Side-chain swaps in a minibinder for phosphopantetheine adenylyltransferase

The target is phosphopantetheine adenylyltransferase from Sutterella, an enzyme of coenzyme A biosynthesis. The site is a beta strand and the helices around it, faced here by a 90-residue minibinder.

Target sequence: MIERRIRRAVYPGTFDPVTLGHQNLISRAALLFDELVVAVAASEGKAPLMGLDARLAAVRTVCTDHPNVRVEAFSGLLKDFVREEEAGWIVRGVRGAADGEYEARMAGMNHLLMPEVETVLMPAAEDFRFVSSSFVREVARLGKDEYERFVDPRVIPFLRDALGR

Starting binder: GLEEKIELLKEKADEAIDWIVEVITKNPGKIDELIIVLIASYIDEKDGKEKIVFKVLYIEPDDGIMTVRTYLSPDFGKEIFLKEETFDLN

Predicted complex (target, then binder):
């Protein structure tokens, strides 16, 4: 019997902050793959809140229950990171059921860049379709505690530190 | 050619089906909706240019079904539906 290659997937994002929506996706992807690499982009998105070290620490904290999940930072191009990790899969979240043609076009463009890498798309679970990092950052900056319902309680200290609270 | 790439994608889809069924069986009630995109390129006989053919697997474990749609994309932004197949996951 020839030993099969492990299925390793990369789930890239900024995670500023990691949300319950991200955690839901991570838990689902961890069941599908032999190893899941949550890849935290070193570069910052719009209106950044948390520095890279804080984002990494927060993601690692919420991934402790998944022994096959590893958390790594990456800088530069995603394609180079995916190749370095020898991953055969990329996982992306999508908001809902997608037209196969549109989603395949996006995956096709990624395939041209990374021809050995396939894509799994995960529609957001109904309870998490409205949860985004940008929404969480916006609410937190307004001085409101309502953002706490969209993140794991273990993430809250990282957010308070970033806000100076 | 196109026929060879369609056969390749069928083999990849069969492997993905076996994979997903195994995961569902090991994790009853825990696998939610997901979509797998499988892609290959081919050389178009008419213009000699590289184009794509792809399969999209829609997995709906709660409904016990999987739907496979096959498309040809001869031009950027255009997709031609070729066929749909539905499989019982139970």
């Amino acid at each position: 019997m020839i030993e099969r290659r492990i299925r390793r997937a990369v789930y890239p994002g900024t995670f500023d902050p990691v949300t319950l929506g991200h955690q839901n996706l991570i838990s689902r992807a961890a069941l599908l793959f032999d190893e899941l690499v949550v890849a935290v982009a070193a570069s910052e998105g719009k209106a950044p809140l948390m520095g890279l070290d804080a984002r990494l620490a927060a993601v690692r904290t919420v991934c402790t229950d998944h022994p096959n999940v590893r958390v790594e930072a990456f800088s530069g191009l995603l394609k180079d990171f995916v190749r370095e990790e020898e991953a055969g899969w990329i996982v992306r979240g999508v908001r809902g059921a997608a037209d196969g043609e549109y989603e395949a076009r996006m995956a096709g463009m990624n395939h041209l860049l990374m021809p050995e890498v396939e894509t799994v798309l995960m529609p957001a679970a109904e309870d998490f379709r409205f949860v985004s990092s940008s929404f969480v950052r916006e609410v937190a900056r307004l001085g409101k505690d309502e953002y706490e319902r969209f993140v794991d309680p273990r993430v809250i200290p990282f957010l308070r530190d970033a806000l100076g609270r | 050619g196109l026929e060879e790439k369609i056969e390749l994608l069928k083999e990849k889809a069969d492997e993905a089906i076996d994979w997903i069924v195994e995961v569902i069986t090991k994790n009853p009630g825990k696998i939610d909706e997901l979509i797998i995109v499988l892609i290959a390129s081919y050389i178009d006989e008419k213009d000699g240019k590289e184009k794509i053919v792809f399969k999209v697997l829609y997995i709906e474990p709660d409904d016990g079904i999987m739907t496979v749609r096959t498309y040809l994309s001869p031009d950027f932004g255009k997709e031609i539906f070729l066929k749909e197949e539905t499989f019982d996951l139970n």

The binder's first strand pairs with the target backbone at Thr119 and Leu121. Nearby, one target helix presents Arg28, Leu31 and Leu32, and another presents Ala104, Gly108 and Leu112.

All structures and effects here come from computer predictions, not measurements. Each round tests one swap in the incumbent, the best binder so far.

F54L shrinks a second-strand phenylalanine that rests on target Ala104. Is that a step backward? The prediction is more like standing still, so the incumbent stays. Leucine only grazes Ala104, while binder Ile52 settles against target Gly108, perhaps offsetting the loss.

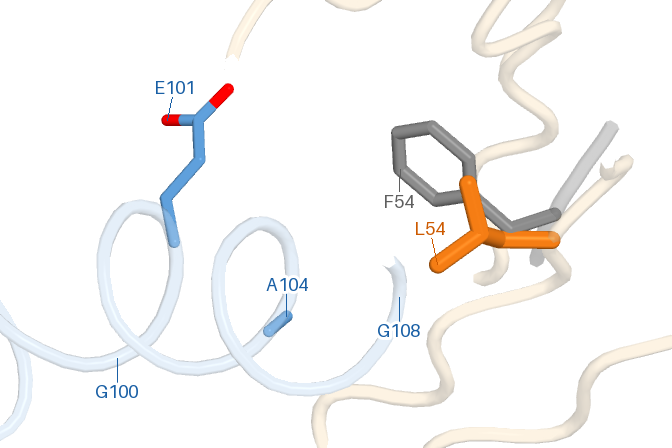
F54L near target Ala104 and Gly108, with the old side chain gray, the new one orange and target residues blue. Dashes in these pictures mark polar contacts in a single prediction; the discussion ignores those that don't recur across predictions.

F54Q offers target Ala104 a polar amide in place of the same ring. Where does this variant stand? Ahead in predicted binding, and it becomes the incumbent. Gln54 hydrogen-bonds to the Ala104 backbone, and binder Ile52 meets target Gly108 and Leu112. These gains may outweigh the loss of a salt bridge between binder Glu79 and target Arg105.

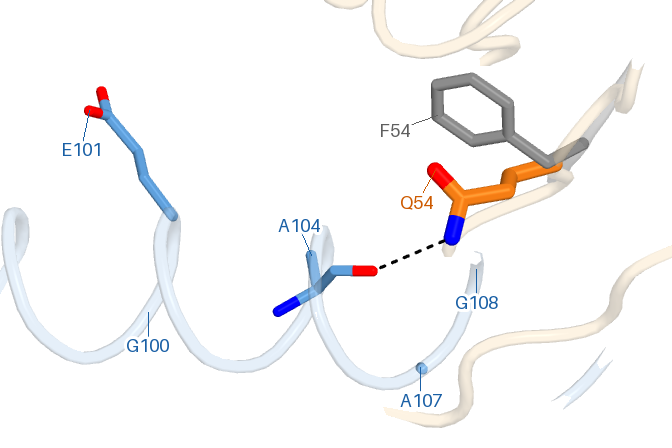
F54Q with target Ala104, Ala107 and Gly108.

N27I replaces a loop asparagine that just brushes target Leu31. Which binds more strongly, variant or incumbent? The incumbent, by a wide predicted margin. Isoleucine leans on Leu31, but the binder shifts, losing its Asp32 salt bridge to target Arg28 and contacts with target Leu32 and Pro123. The loop may accommodate a beta-branched residue poorly.

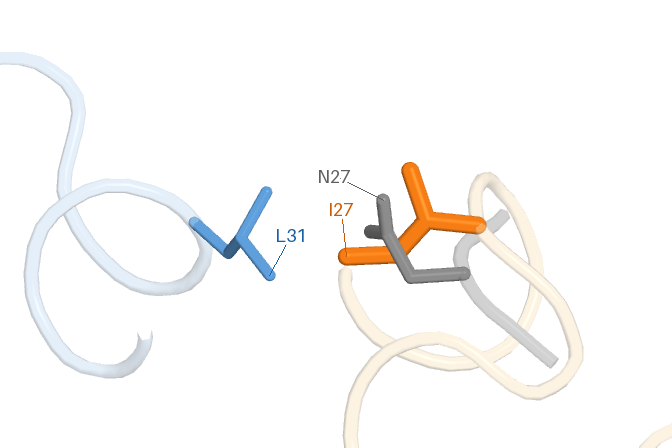
N27I beside target Leu31.

V23L lengthens a valine in the binder's first helix that touches target Leu32. Does binding suffer? No, it is predicted to hold steady, and valine stays. Leucine covers Leu32 too, apparently doing the same hydrophobic job, although binder Ile31 loses touch with target Leu31.

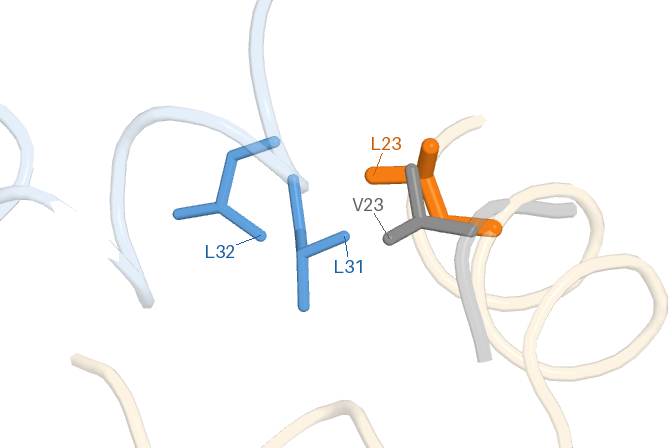
V23L with target Leu31 and Leu32.

V23W puts tryptophan at that same contact with target Leu32. Where does it land against the incumbent? Far behind in the prediction. Trp23 touches target Leu31 and Leu32 and hydrogen-bonds to the Leu31 backbone, but binder Ile31 and Leu34 lose their hold on those leucines. The big ring probably crowds out its neighbors.

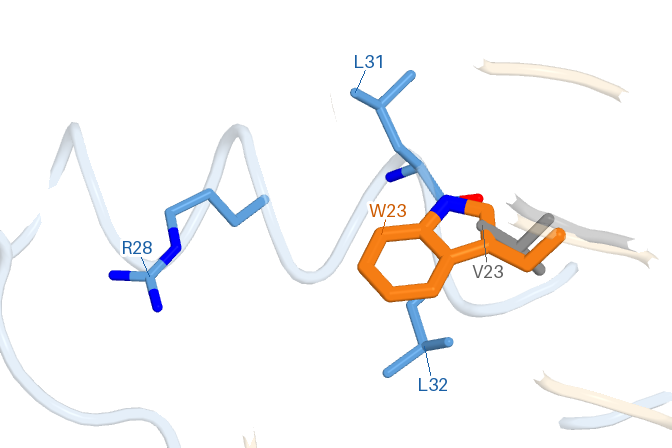
V23W with target Arg28, Leu31 and Leu32.

N27H gives a ring to the loop position where asparagine skims target Leu31. Which version binds better? Neither, as modelled, so asparagine stays. Histidine lies against Leu31 without the shift seen with isoleucine, suggesting that keeping the binder seated matters more than adding this contact.

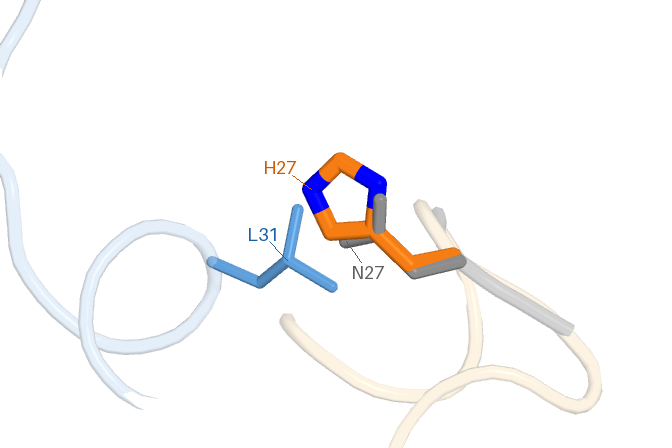
N27H beside target Leu31.

I52M changes a second-strand isoleucine lying across target Gly108 and Leu112. Is this a setback? The computed result is a draw, and the incumbent remains. Of those two contacts, methionine keeps Gly108, and binder Gln54 loses its hydrogen bond. In possible compensation, binder Ser41 bonds to target His111 and the salt bridge to target Arg105 returns.

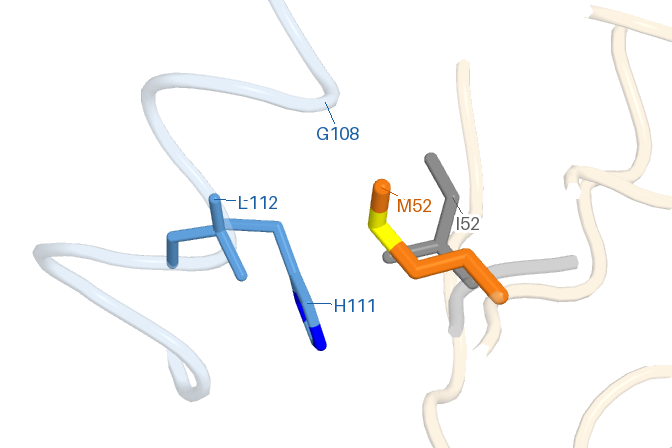
I52M with target Gly108, His111 and Leu112.

I39N alters a first-strand isoleucine that touches target Ala107 and His111 and bonds through its backbone to target Glu118. How does it place? Ahead in predicted binding, so it joins F54Q in the incumbent. Asn39 gives up Ala107, keeps the other contacts and adds a side-chain hydrogen bond to Glu118. An amide likely suits this charged neighbor better than a hydrocarbon does.

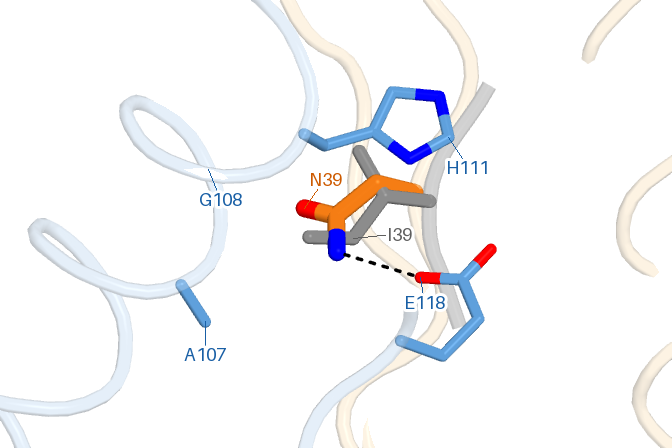
I39N with target Ala107, His111 and Glu118.

E33S shortens a loop glutamate that rests on target Pro123 and bonds through its backbone to target Arg28. Which is stronger, variant or incumbent? They are predicted to be equivalent, so glutamate stays. Serine keeps the backbone bond and drops Pro123, while binder Trp19 picks up target Val120. The proline contact seems dispensable.

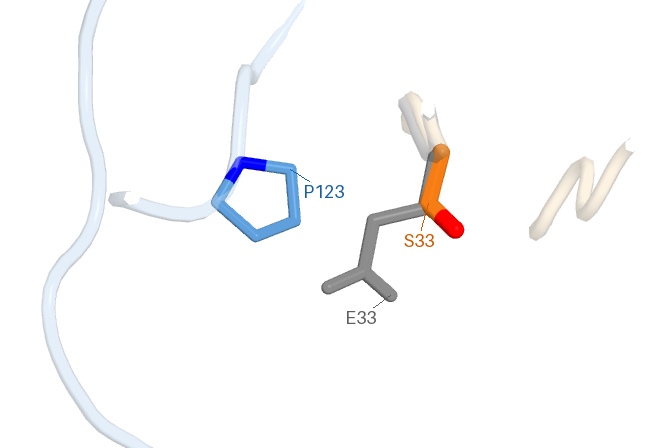
E33S beside target Pro123.

I52T puts a smaller, more polar residue where isoleucine spans target Gly108 and Leu112. Does the binder lose ground? Yes, predicted binding worsens. Threonine reaches Leu112 but no longer Gly108. Because glycine has no side chain, covering it probably takes a longer nonpolar group from the binder.

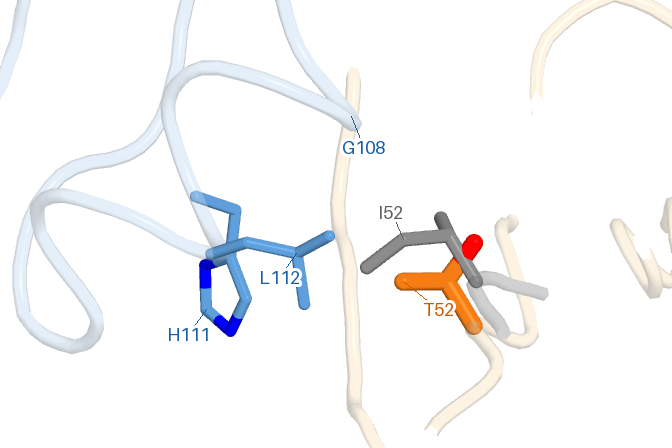
I52T with target Gly108, His111 and Leu112.

I31H replaces the binder loop's isoleucine that sits against target Leu31. Where does this one finish? Behind the incumbent, by prediction. Histidine still touches Leu31, so the contacts alone don't explain the drop. A polar ring may simply be a poorer partner for leucine.

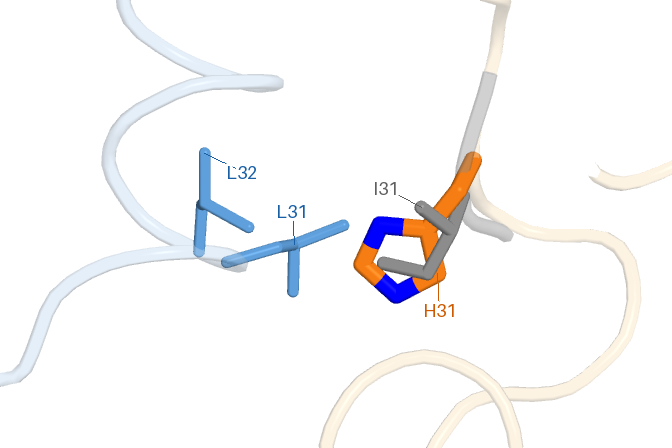
I31H with target Leu31 and Leu32.

I52Q brings an amide to the isoleucine's place over target Gly108 and Leu112. Which holds the target better? The incumbent is expected to. Glutamine keeps both contacts and even hydrogen-bonds to the Gly108 backbone, but binder Phe76 comes away from target Arg105 and Gly108. Taken with threonine and methionine, this suggests that the position prefers nonpolar side chains.

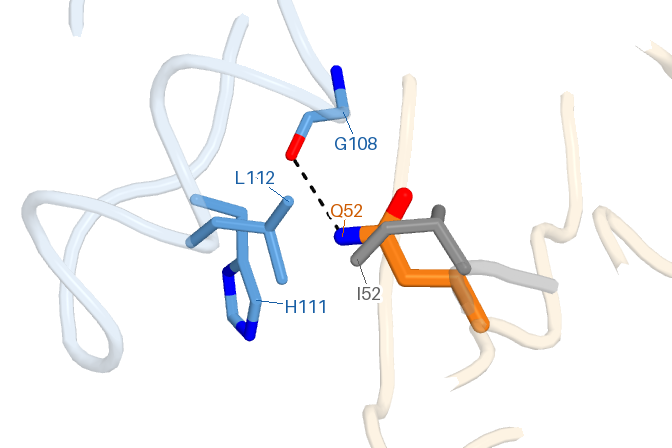
I52Q with target Gly108, His111 and Leu112.

L38T trims a first-strand leucine lying against target Glu118. Is that a move backward? Yes, modelled binding weakens. Threonine hardly reaches Glu118, and binder Phe76 leaves target Gly108. New contacts with target Ala104 and Arg105 apparently cannot replace the lost packing.

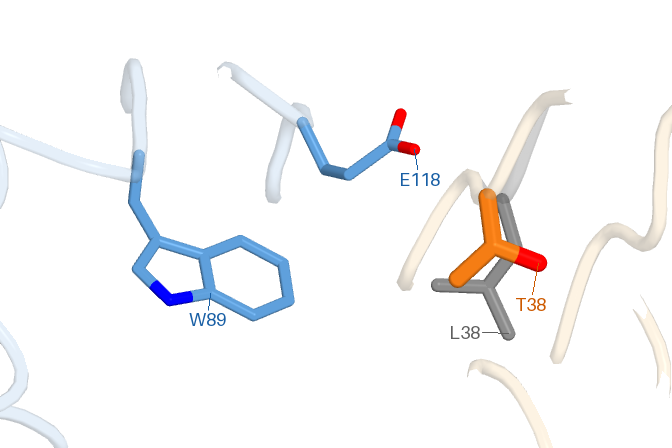
L38T with target Trp89 and Glu118.

V23I adds a carbon to the helix valine facing target Leu32. How does it compare with the incumbent? Level in the prediction, so valine is retained. Isoleucine keeps the contact, which fits a position that accepts modest aliphatic side chains.

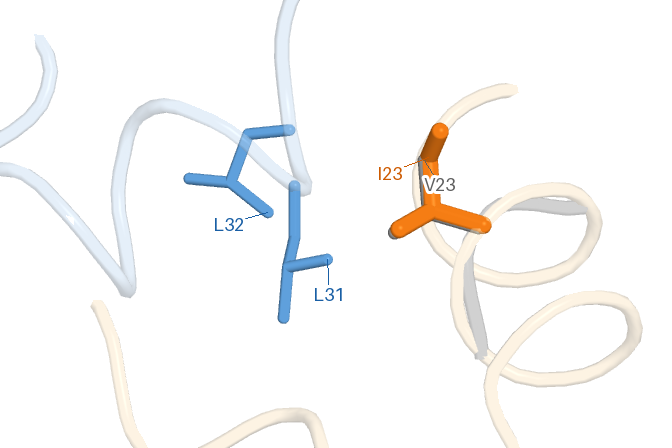
V23I with target Leu31 and Leu32.

I35S changes a first-strand isoleucine that meets target Leu121 through both backbone pairing and side-chain packing. Which design binds more tightly? The prediction favors the incumbent. Serine preserves the pairing but loses the packing, and contacts from binder Glu33 to target Arg28 and binder Phe76 to target Arg105 also go. The paired strands seem to need hydrophobic support.

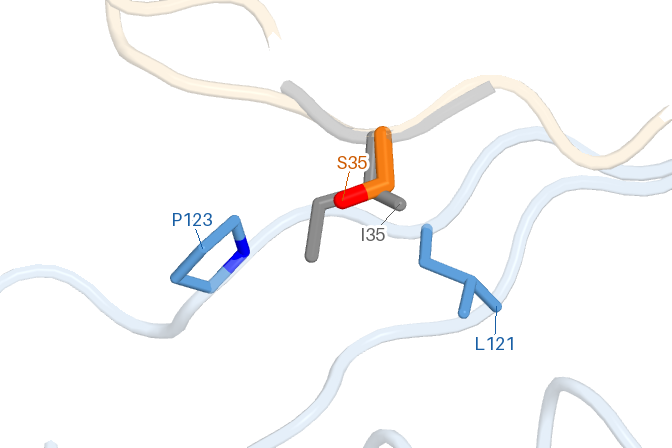
I35S with target Leu121 and Pro123.

I31N puts a small amide where the loop isoleucine meets target Leu31. Does this cost the binder anything? Yes, computed binding is weaker. Asparagine finds no lasting contact with the target, and binder Phe76 slips off target Arg105. As with histidine, a polar residue appears ill suited to this greasy patch.

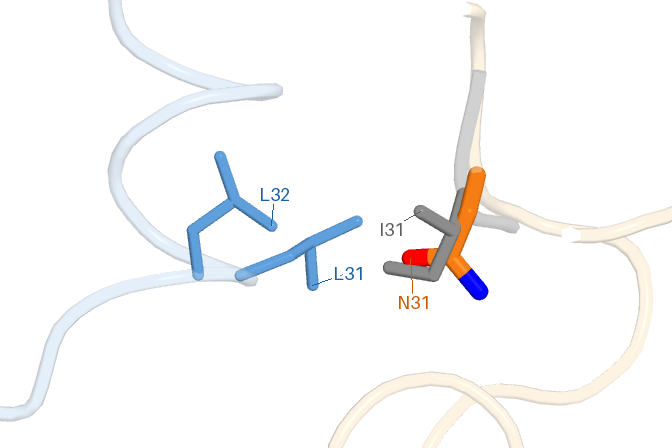
I31N with target Leu31 and Leu32.

E33M removes the charge from the loop glutamate that contacts target Pro123 and Arg28. Where does that leave the variant? Even with the incumbent in predicted binding, so it is not kept. Methionine rests on Pro123 without the backbone bond to Arg28, implying that neither charge nor bond is essential.

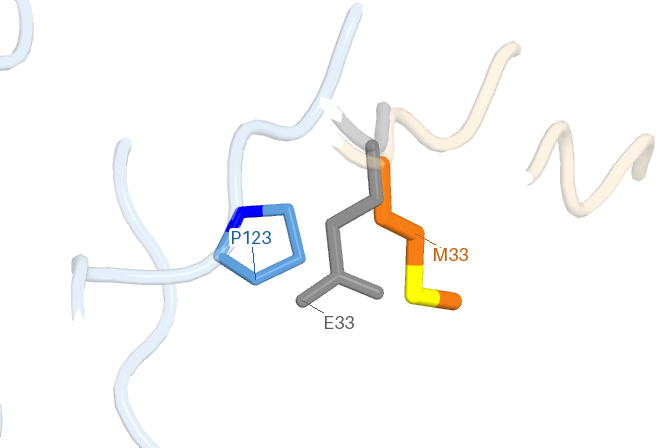
E33M beside target Pro123.

E33F sets an aromatic ring in that glutamate's place by target Pro123 and Arg28. Which ranks higher, variant or incumbent? Neither, in the prediction, and glutamate remains. The ring touches Pro123, the backbone bond to Arg28 goes, and binder Leu34 parts from target Leu32. Aromatic rings often stack well on proline, but no net benefit shows here.

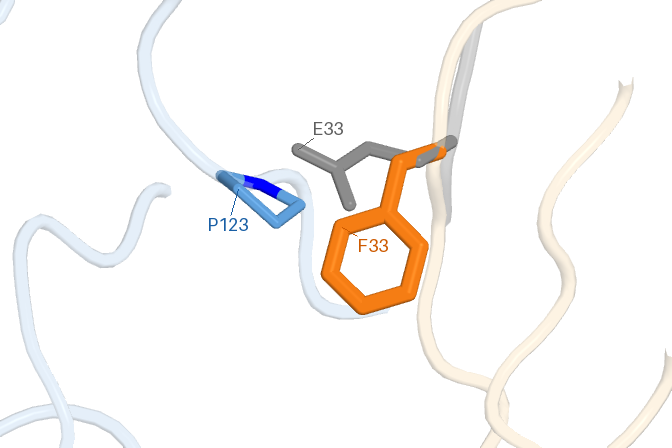
E33F beside target Pro123.

The best design overall carries F54Q and I39N, and it is predicted to bind far better than the start, with a confidently modelled interface.

Final binder: GLEEKIELLKEKADEAIDWIVEVITKNPGKIDELIIVLNASYIDEKDGKEKIVQKVLYIEPDDGIMTVRTYLSPDFGKEIFLKEETFDLN

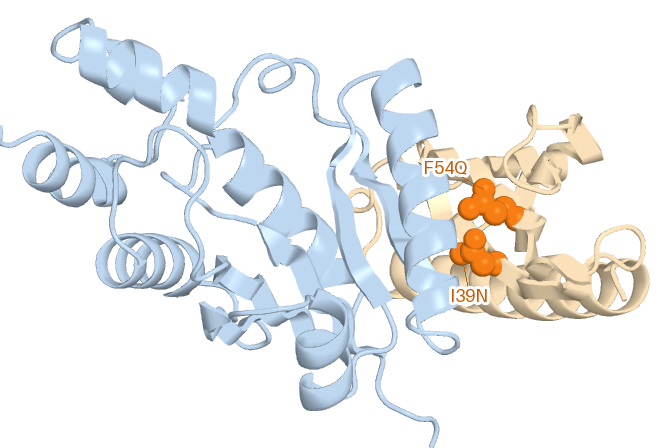
The final complex, with the target pale blue, the binder pale orange and the F54Q and I39N side chains as orange spheres.

For this target, the predictions favor a binder strand paired with target Thr119 and Leu121 and backed by sizable hydrophobic side chains, as at binder Ile35 and Leu38. Target Leu31 and Leu32 are best met by isoleucine at binder position 31 and a modest aliphatic residue at 23, while target Gly108 and Leu112 suit a nonpolar residue at 52. Binder Trp19 and the salt bridges from binder Lys12 and Asp32 to target Glu118 and Arg28 also feature in the interface, though no swap tests them.

Amides are favored at binder positions 39 and 54, where they reach target Glu118 and the backbone of target Ala104, and binder position 33 tolerates varied chemistry. The predictions argue against great bulk at binder position 23, isoleucine at 27, and the polar replacements tried at 31, 35, 38 and 52. A new hydrogen bond seems to pay only when the surrounding hydrophobic packing largely survives.